# Substitutions in an antibody Fv designed against a Bacteroidota nitroreductase

The target is a nitroreductase family protein from Bacteroidota, or possibly one domain of it. The site is formed mainly by helices and loops and mixes charged and hydrophobic side chains.

Target sequence: MINKQAVTNEEIHPVLKNRWSPRAFSDIAVENSKIVRMFEAAQWSPSASNEQPWSFIIGLKGDETYNKIYDTLVEFNQLWAITAPILILNCGRTMSLKNAGKPNTHFMYDAGQAAAHLTFQASSDGLFVHQMAGFDAEKAAEAFMLPTDFVALTVIAVGYIGDPEELHPNLKKMEYNKRERRDLLQTVFSGNFGEPSGLIAR

Starting Fv: VH: QVQLVQSGAEVKKPGASVKVSCKASGYTLRHQDVHWVRQAPGQGLEWMGRIYFWIGLEKYAPRLQDRVTMTRDTSTSTVYMELSSLRSEDTAVYYCARQKTQYGILYYWGQGTTVTVSS VL: DVVMTQSPLSLPVTLGQPASISCKSSQSLLHNNTQNILNWFQQRPGQSPRRLIYEASNRDSGVPDRFSGSGSGTDFTLKISRVEAEDVGVYYCMQSLQPPYTFGQGTRLEIK

The two are predicted to dock like this:
């Protein structure tokens, strides 16, 4: 297995340190209990006014839902996502339930947190998760008959880690790529935007 | 009803090639990986390889990789297995098989195609 | 390659009696400390193979409950609690943890 652990100066939780977004998945099935746990973890995500704007459509390899999600992916993502035993369409409700007729301006933010909670639970269970923006959201909305106040946000691949050498040749090198992040001085500020925090600059 | 229907029996001479077809009936292969398994007379089963139908990506058993080619025709939902440089030891029944669910490797099997290699 | 070794290779059984087939792998088939990626197949005379068991112990739909699989790691067993006439054939174990997927030699079950 490729070592893709986050490189950190401070100790962070192993769930966060060990996760990354592979494209090579094993075709070994994911146990039903682990699948349910992922959604239970997502269910307990916080949201503005407890609006809970997330909804998930799960496809298991071999079923029609999986096939419909896969068919929305752009060609590049179709080359590898077929290796994953689970595809999930992450959907968000665009309108507030609390304030009828008004947009929920936090719906993407809150749905993203739910997907992150799903991801961290999967990581604690030895699974890997890869989210994709490369899909046809309108085709997904039509295929799954989404109500007009819902939009498709991401497609999520879930499974056990696979062998990068079995990937399509165009993707093998990318699977071995070193992971990089911006320096904390560029993302953590104090005073005004863009001014590095003294907590980091020490 | 899920069925995998294979092409008919073949007799070949050593050094020739054979191409066996496997066609889905009652469903599409678009989202499937299709495997090939062979069985020599009175012998056990040997996995030959698989192909992801839609993207055409193959994985072959190392023992056969120099002689086996798997292809597909997306318009007819058909997978092909071609074995070249045939030897008498390639005499076997050739099966295609596919999954049913994520638990489902080698769940649905074709009827088998007998290939006989003799001079 | 993972080598799969079955015993016995020939298994004559009296109708209505139990039968037991052993399968040993050259490497552990335990994935992520939770699943054993071991399959069992039945091949009746003149027929294509039929999968009976996946992940060591799970019966496929339509497989009679007299068939059961057990074991972990490198040692696996297929049991038939009461052999019936229709159970005649050859039984294979197969690992599908890593390519090339490999089968045991087969166990021929016959009614004596």
């Amino acid at each position: 297995m490729i070592n893709k652990q986050a490189v950190t100066n401070e100790e962070i939780h192993p769930v966060l340190k060990n996760r990354w977004s592979p494209r090579a998945f094993s075709d070994i099935a994911v146990e039903n209990s682990k699948i349910v746990r992922m959604f239970e973890a997502a269910q307990w995500s916080p949201s503005a006014s407890n609006e809970q704007p997330w909804s998930f459509i799960i496809g298991l390899k071999g079923d029609e839902t999986y096939n419909k999600i896969y068919d929305t992916l752009v060609e590049f993502n179709q080359l590898w996502a077929i290796t994953a035993p689970i595809l999930i369409l992450n959907c968000g409700r665009t309108m507030s339930l609390k304030n009828a007729g008004k947009p929920n301006t936090h719906f993407m933010y809150d749905a993203g947190q739910a997907a992150a909670h799903l991801t961290f639970q999967a990581s604690s269970d030895g699974l890997f998760v890869h989210q994709m923006a490369g899909f046809d959201a309108e085709k997904a909305a039509e295929a799954f008959m989404l109500p007009t106040d819902f939009v498709a946000l991401t497609v999520i691949a879930v499974g056990y880690i696979g062998d990068p050498e079995e990937l399509h040749p165009n993707l093998k090198k990318m699977e071995y790529n070193k992971r990089e992040r911006r320096d904390l001085l560029q993302t953590v500020f104090s005073g005004n935007f863009g001014e590095p925090s003294g907590l980091i600059a020490r | 009803q899920v069925q995998l229907v294979q092409s008919g029996a073949e007799v070949k001479k050593p050094g020739a090639s054979v191409k066996v077809s496997c066609k889905a009936s009652g469903y599409t292969l678009r989202h499937q990986d299709v495997h090939w398994v062979r069985q020599a007379p009175g012998q056990g089963l040997e996995w030959m390889g698989r192909i992801y139908f839609w993207i055409g990506l193959e994985k072959y058993a190392p023992r056969l990789q120099d002689r086996v080619t798997m292809t597909r025709d997306t318009s007819t939902s058909t997978v092909y297995m071609e074995l070249s440089s045939l030897r008498s030891e390639d005499t076997a029944v050739y099966y295609c098989a596919r999954q049913k669910t994520q638990y489902g490797i080698l769940y649905y099997w074709g009827q088998g195609t007998t290939v006989t290699v003799s001079s | 390659d993972v080598v799969m070794t079955q015993s016995p290779l020939s298994l004559p059984v009296t109708l209505g009696q139990p039968a037991s087939i052993s399968c040993k792998s050259s490497q552990s088939l335990l994935h992520n400390n939770t699943q054993n990626i071991l399959n069992w197949f039945q091949q009746r005379p003149g027929q294509s193979p039929r999968r009976l068991i996946y992940e060591a112990s799970n019966r496929d739909s339509g497989v009679p409950d007299r068939f059961s699989g057990s074991g972990s790691g490198t040692d696996f067993t297929l049991k038939i609690s009461r052999v019936e006439a229709e159970d005649v054939g050859v039984y294979y174990c197969m690992q599908s943890l890593q390519p090339p997927y490999t089968f045991g030699q087969g166990t021929r079950l016959e009614i004596k």

All structures and outcomes here are computational predictions, and no binding has been measured. Binder residues carry H: or L: for the heavy or light chain, target residues have no prefix, and numbering is sequential along each chain.

In the starting model, H:R30 forms a salt bridge with D71, and H:R50 with E166. CDR-H2 also covers the helical residues Q78, L79, I82 and T83. CDR-H3 reaches A29 and K61, while CDR-L1 lies across I28, E31 and Y160.

## Round 1

With H:Y52L/H:L57N/L:T34R, the modelled interface deteriorates sharply. Originally, H:Y52 rests on I82 and T83, H:L57 lies against H168, and L:T34 hydrogen-bonds to E31. The variant cannot be placed reliably, so its contacts are unknown, but losing aromatic and aliphatic surface in CDR-H2 is a plausible cost.

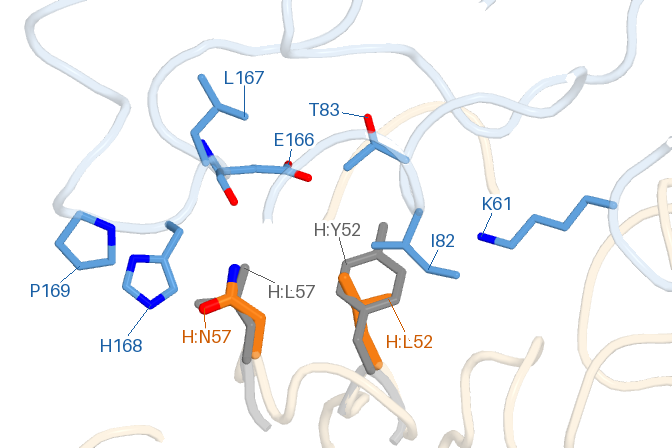
H:Y52L/H:L57N superposed on the earlier pose near I82, T83 and H168, with old side chains gray, new ones orange and target residues blue. Each close-up shows one of several predicted models, with close polar atoms joined by dashes; the discussion ignores those that don't recur across predictions.

## Round 2

H:H31Y is predicted to be beneficial and is carried forward. Like histidine, tyrosine lies against N67, Y70 and D71 and hydrogen-bonds to D71, although the hydrogen bond to N67 disappears. Elsewhere, H:L57 gains contact with L167 and H:W54 loses its packing against Y70. The larger ring probably covers this helical surface better while still offering a donor to the carboxylate.

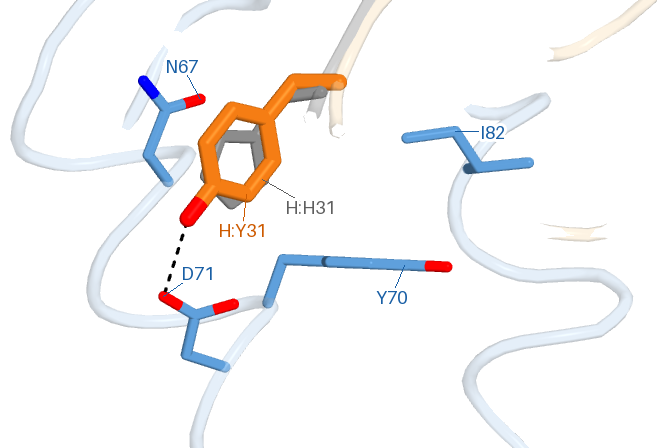
H:H31Y beside N67, Y70, D71 and I82.

## Round 3

H:T101Y/H:Y103L/L:P99Q decreases predicted affinity relative to the best design so far. H:Y101 settles against G62, which threonine only grazes, but H:L103 loses the tyrosine's contact with A29. Position L:99 remains marginal to E166. New polar contacts, including a salt bridge from H:K59 to E166, do not rescue the variant, suggesting that the ring on A29 may matter.

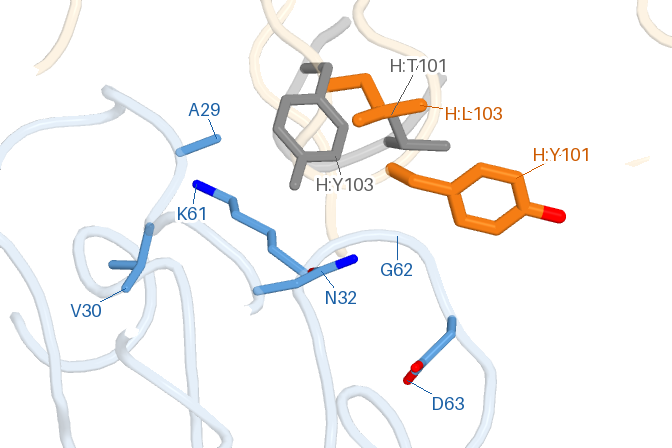
H:T101Y/H:Y103L with A29, N32, K61 and G62.

## Round 4

H:R30Y/H:Y103L/L:Q35Y is predicted to be strongly deleterious. No dependable complex emerges. The substitutions remove the charge that pairs with D71, the ring on A29, and a glutamine that hydrogen-bonds to Y160 and the A29 backbone. Any of these losses could contribute.

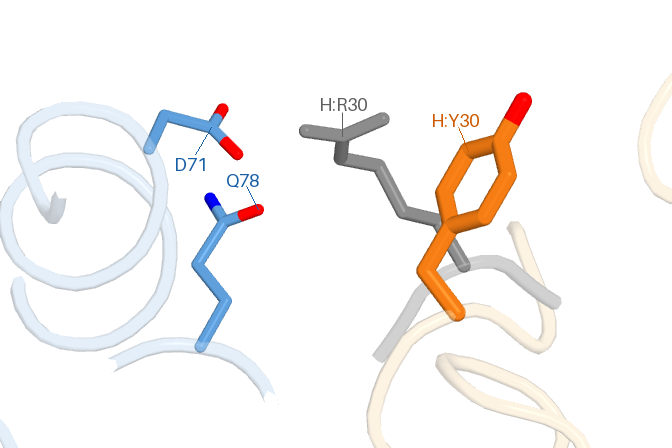
H:R30Y overlaid on the earlier pose, with D71 and Q78.

## Round 5

L:Q35K is predicted to be neutral and is not retained. Lysine preserves the hydrogen bond to the A29 backbone and the packing against E31. It adds a salt bridge to E31 but gives up the hydrogen bond to Y160, and these changes may roughly cancel.

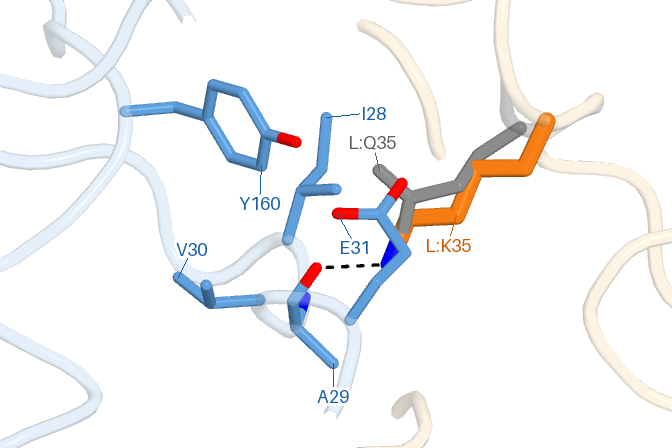
L:Q35K among A29, E31 and Y160.

## Round 6

After H:W54V/H:Q99R/H:Q102K, predicted affinity decreases steeply. In the best design so far, H:W54 skims Y70 and Q78, H:Q99 lies against K61, and H:Q102 contacts A29 while pairing backbone to backbone with K61. Adding two positive charges near that lysine could be unfavorable, but the variant's placement is too uncertain to identify a cause.

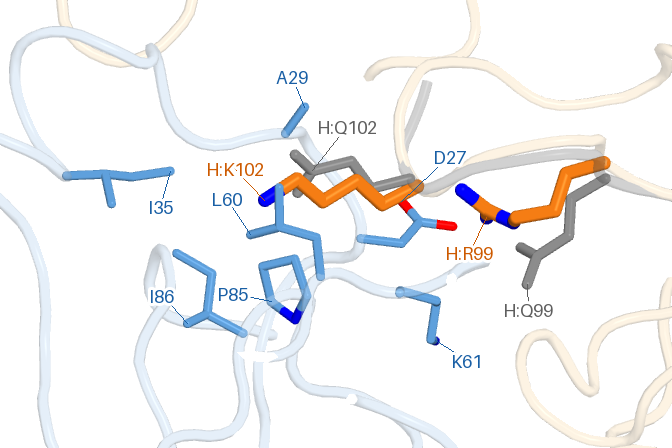
H:Q99R/H:Q102K set onto the earlier pose, with D27, A29, K61 and P85.

## Round 7

H:Y52I/L:N32H/L:Q35W makes the modelled interface deteriorate severely, leaving no well-defined binding mode. The replaced tyrosine covers I82 and T83, and both replaced light-chain residues contact Y160. Bulkier rings may crowd Y160, while isoleucine may fail to reproduce the tyrosine's flat packing surface.

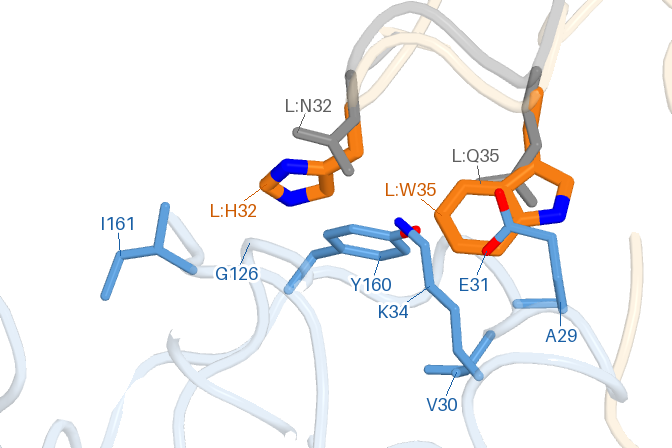
L:N32H/L:Q35W superposed on the earlier pose near A29, E31 and Y160.

## Round 8

For H:I55L/H:Q102E, predicted affinity decreases greatly. Beforehand, H:I55 contacts L79, and H:Q102 sits against A29 and bonds to the K61 backbone. Both replacements preserve size, so altered branching at L79 or a charge beside the nonpolar A29 may be responsible. There is no trustworthy model of the complex to distinguish these possibilities.

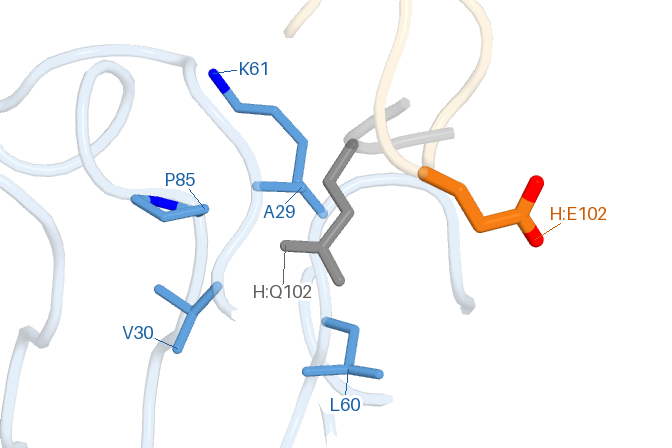
H:Q102E overlaid on the earlier pose, with A29, V30, K61 and P85.

## Round 9

The pair H:R30G/L:Q35S is predicted to be highly deleterious. The Fv's position on the target becomes uncertain. Glycine cannot supply the salt bridge to D71, and serine is probably too short to reproduce glutamine's contacts with A29, E31 and Y160.

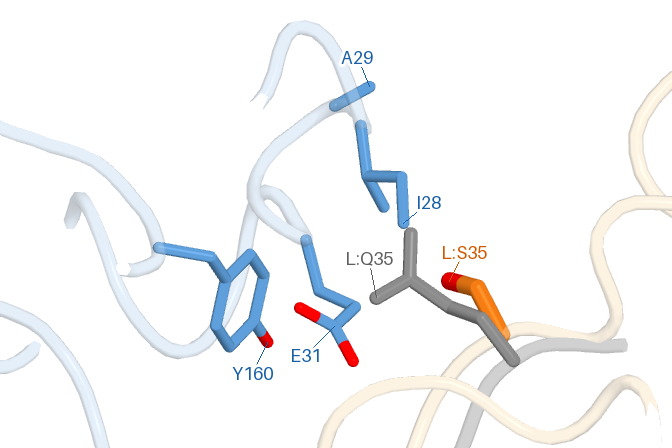
L:Q35S set onto the earlier pose beside I28, A29, E31 and Y160.

## Round 10

With H:Y31W/H:L57Y/L:H31L, the modelled interface deteriorates drastically. All three original residues provide packing: H:Y31 against N67, Y70 and D71, H:L57 against L167 and H168, and L:H31 against I28 and Y160. The larger heavy-chain residues may not fit, or leucine may replace the histidine ring poorly, but the new contacts cannot be assigned.

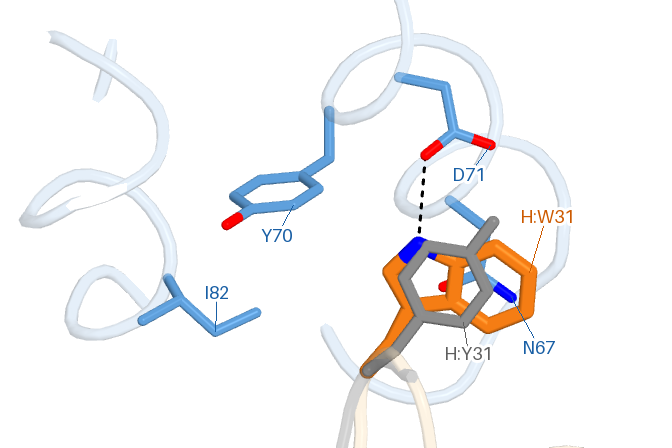
H:Y31W with N67, Y70, D71 and I82.

## Round 11

H:I55V/H:E58K/H:T101D increases predicted affinity, and all three substitutions enter the best design so far. Valine keeps the contact with L79, position H:58 still has no stable contact, and H:D101 brushes K61 and G62 as threonine does. Elsewhere, L:Y101 gains a hydrogen bond to D27. Aspartate may complement the charge of K61, but the contacts do not clearly explain the gain.

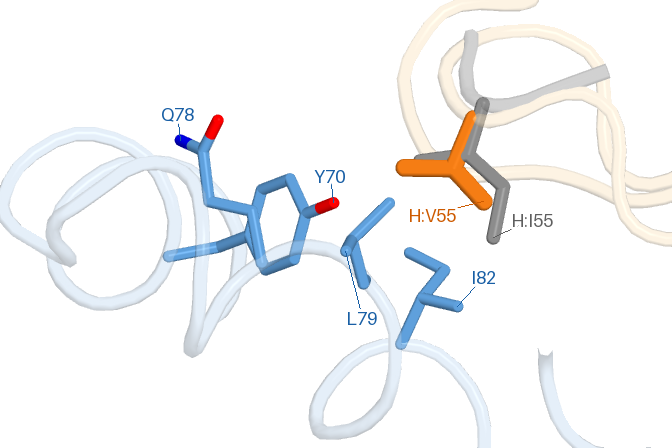
H:I55V beside Y70, Q78, L79 and I82.

## Round 12

H:K59H/H:Q102W/H:Y103I brings a large decrease in predicted affinity and yields no reliable arrangement of the complex. Before the change, H:K59 contacts E166, H:Q102 fits against A29 and P85, and H:Y103 rests on A29. Tryptophan may be too large for the glutamine's space, and the other substitutions remove a positive charge and an aromatic ring.

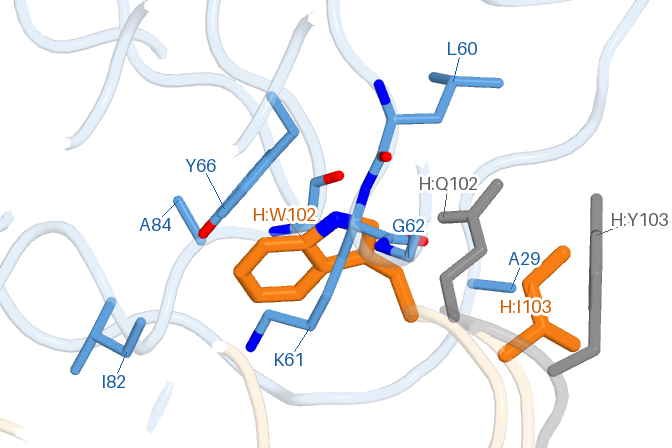
H:Q102W/H:Y103I superposed on the earlier pose, with A29, K61 and P85.

## Round 13

H:R50K/H:K59N/L:Q35V is predicted to be deleterious. The salt bridge from position H:50 switches from E166 to D27, while H:N59 stays against E166 and hydrogen-bonds to its backbone. L:V35 loses the bond to the A29 backbone and scarcely reaches E31, as might be expected of a short nonpolar side chain. Either that loss or the redirected salt bridge could account for the result.

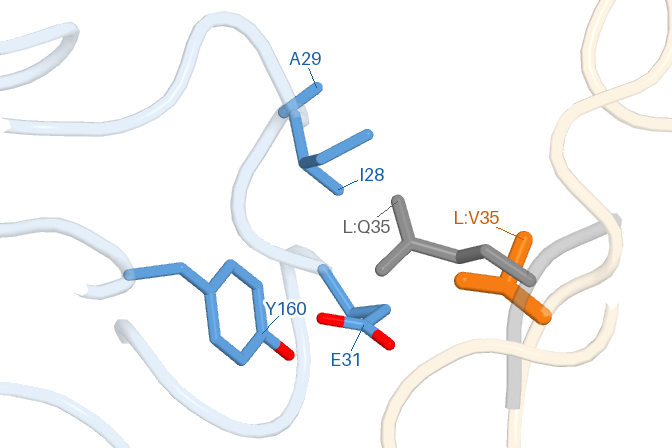
L:Q35V near I28, A29, E31 and Y160.

## Round 14

With H:Q99R/L:Y101R, the modelled interface improves, and both substitutions are kept. L:R101 replaces a hydrogen bond to D27 with a salt bridge, which may also offset repulsion between D27 and the nearby H:D33. H:R99 retains contact with K61 despite their like charges, and H:W54 gains a hydrogen bond to Q78.

Neither substitution is tested alone. However, H:Q99R also occurs in round 6, so the loss there probably depends on the accompanying residues.

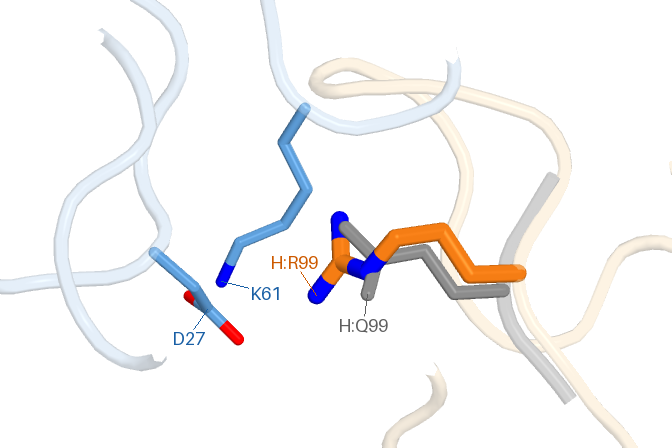
H:Q99R with D27 and K61.

## Round 15

H:V55L alone decreases predicted affinity. Valine now contacts both Q78 and L79, whereas leucine keeps only L79. H:Y52 also loses contact with T83, and H:W54 its hydrogen bond to Q78. Leucine's longer, differently branched side chain may displace its neighbors in CDR-H2.

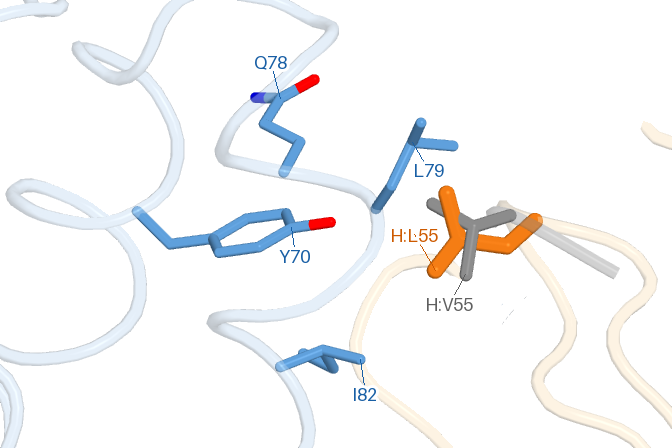
H:V55L among Y70, Q78, L79 and I82.

## Round 16

L:T34R/L:I37L leaves predicted affinity essentially unchanged and is not carried forward. Leucine preserves the contact with I28, while arginine loses threonine's hydrogen bond to E31 and approaches the like-charged R37 of the target. L:N32 gains a hydrogen bond to K34, and L:N33 bonds to A29 and Y160. These gains may balance losses elsewhere: H:Y52 with T83, H:Q102 with V30, and L:Q35 with A29.

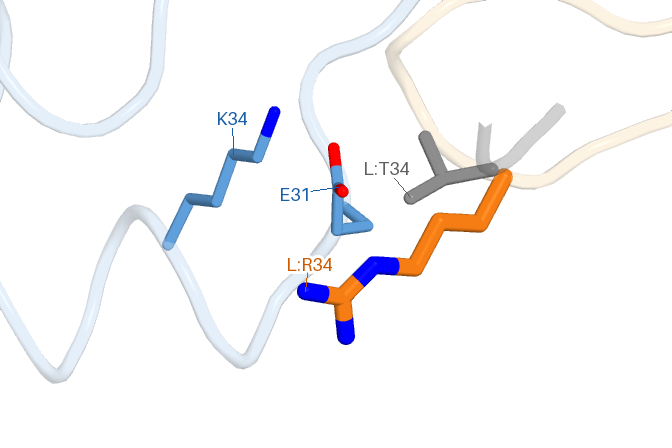
L:T34R beside E31 and K34.

## Round 17

H:Y31I/L:H31A is predicted to be strongly deleterious. H:I31 contacts Y66, N67, Y70 and I82 but loses the tyrosine's packing and hydrogen bond with D71. L:A31 loses Y160 and only grazes I28. Removing rings from two separate patches probably outweighs the new packing, although their individual costs are unresolved.

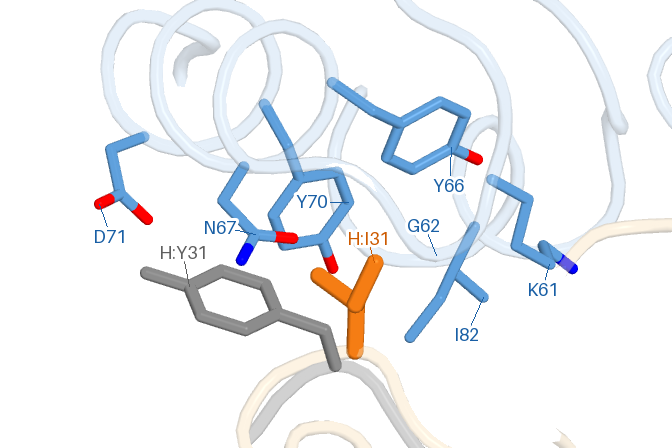
H:Y31I with Y66, N67, Y70, D71 and I82.

## The resulting design and the target's preferences

The best design overall is that of round 14, carrying H:H31Y/H:I55V/H:E58K/H:Q99R/H:T101D/L:Y101R. Its modelled interface is greatly improved over the start and is predicted with moderate confidence.

Final Fv: VH: QVQLVQSGAEVKKPGASVKVSCKASGYTLRYQDVHWVRQAPGQGLEWMGRIYFWVGLKKYAPRLQDRVTMTRDTSTSTVYMELSSLRSEDTAVYYCARRKDQYGILYYWGQGTTVTVSS VL: DVVMTQSPLSLPVTLGQPASISCKSSQSLLHNNTQNILNWFQQRPGQSPRRLIYEASNRDSGVPDRFSGSGSGTDFTLKISRVEAEDVGVYYCMQSLQPPRTFGQGTRLEIK

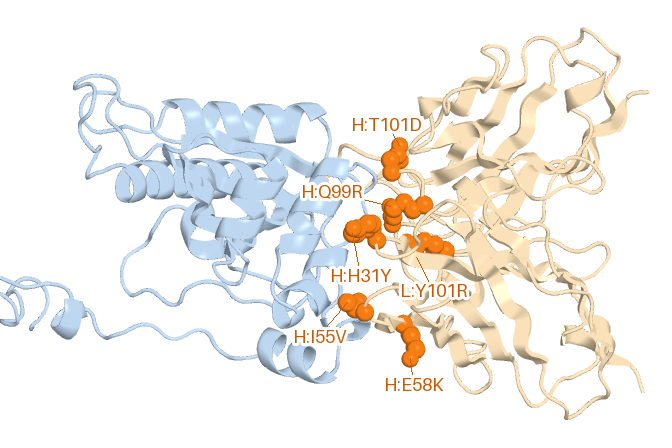
The final complex, with the target pale blue, the binder pale orange and side chains that differ from the start as orange spheres.

On the helical part of the site, the predictions favor tyrosine at H:31, combining packing against N67 and Y70 with a hydrogen bond to D71, and compact valine over leucine at H:55 beside Q78 and L79. These preferences rest on single substitutions and are the best supported. At L:35, a long polar side chain, glutamine or lysine, reaches the A29 backbone and E31.

The remaining evidence comes from combined substitutions. It favors arginines facing the target's acidic residues: H:R30 at D71, H:R50 at E166 and L:R101 at D27. It also favors keeping rings at H:52 over I82 and T83, at H:103 over A29, and at L:31 over I28 and Y160, along with glutamine at H:102.

Combinations that remove these rings, put charge or bulk at H:102, or make L:35 short or aromatic all fare worse, so the predictions favor avoiding them.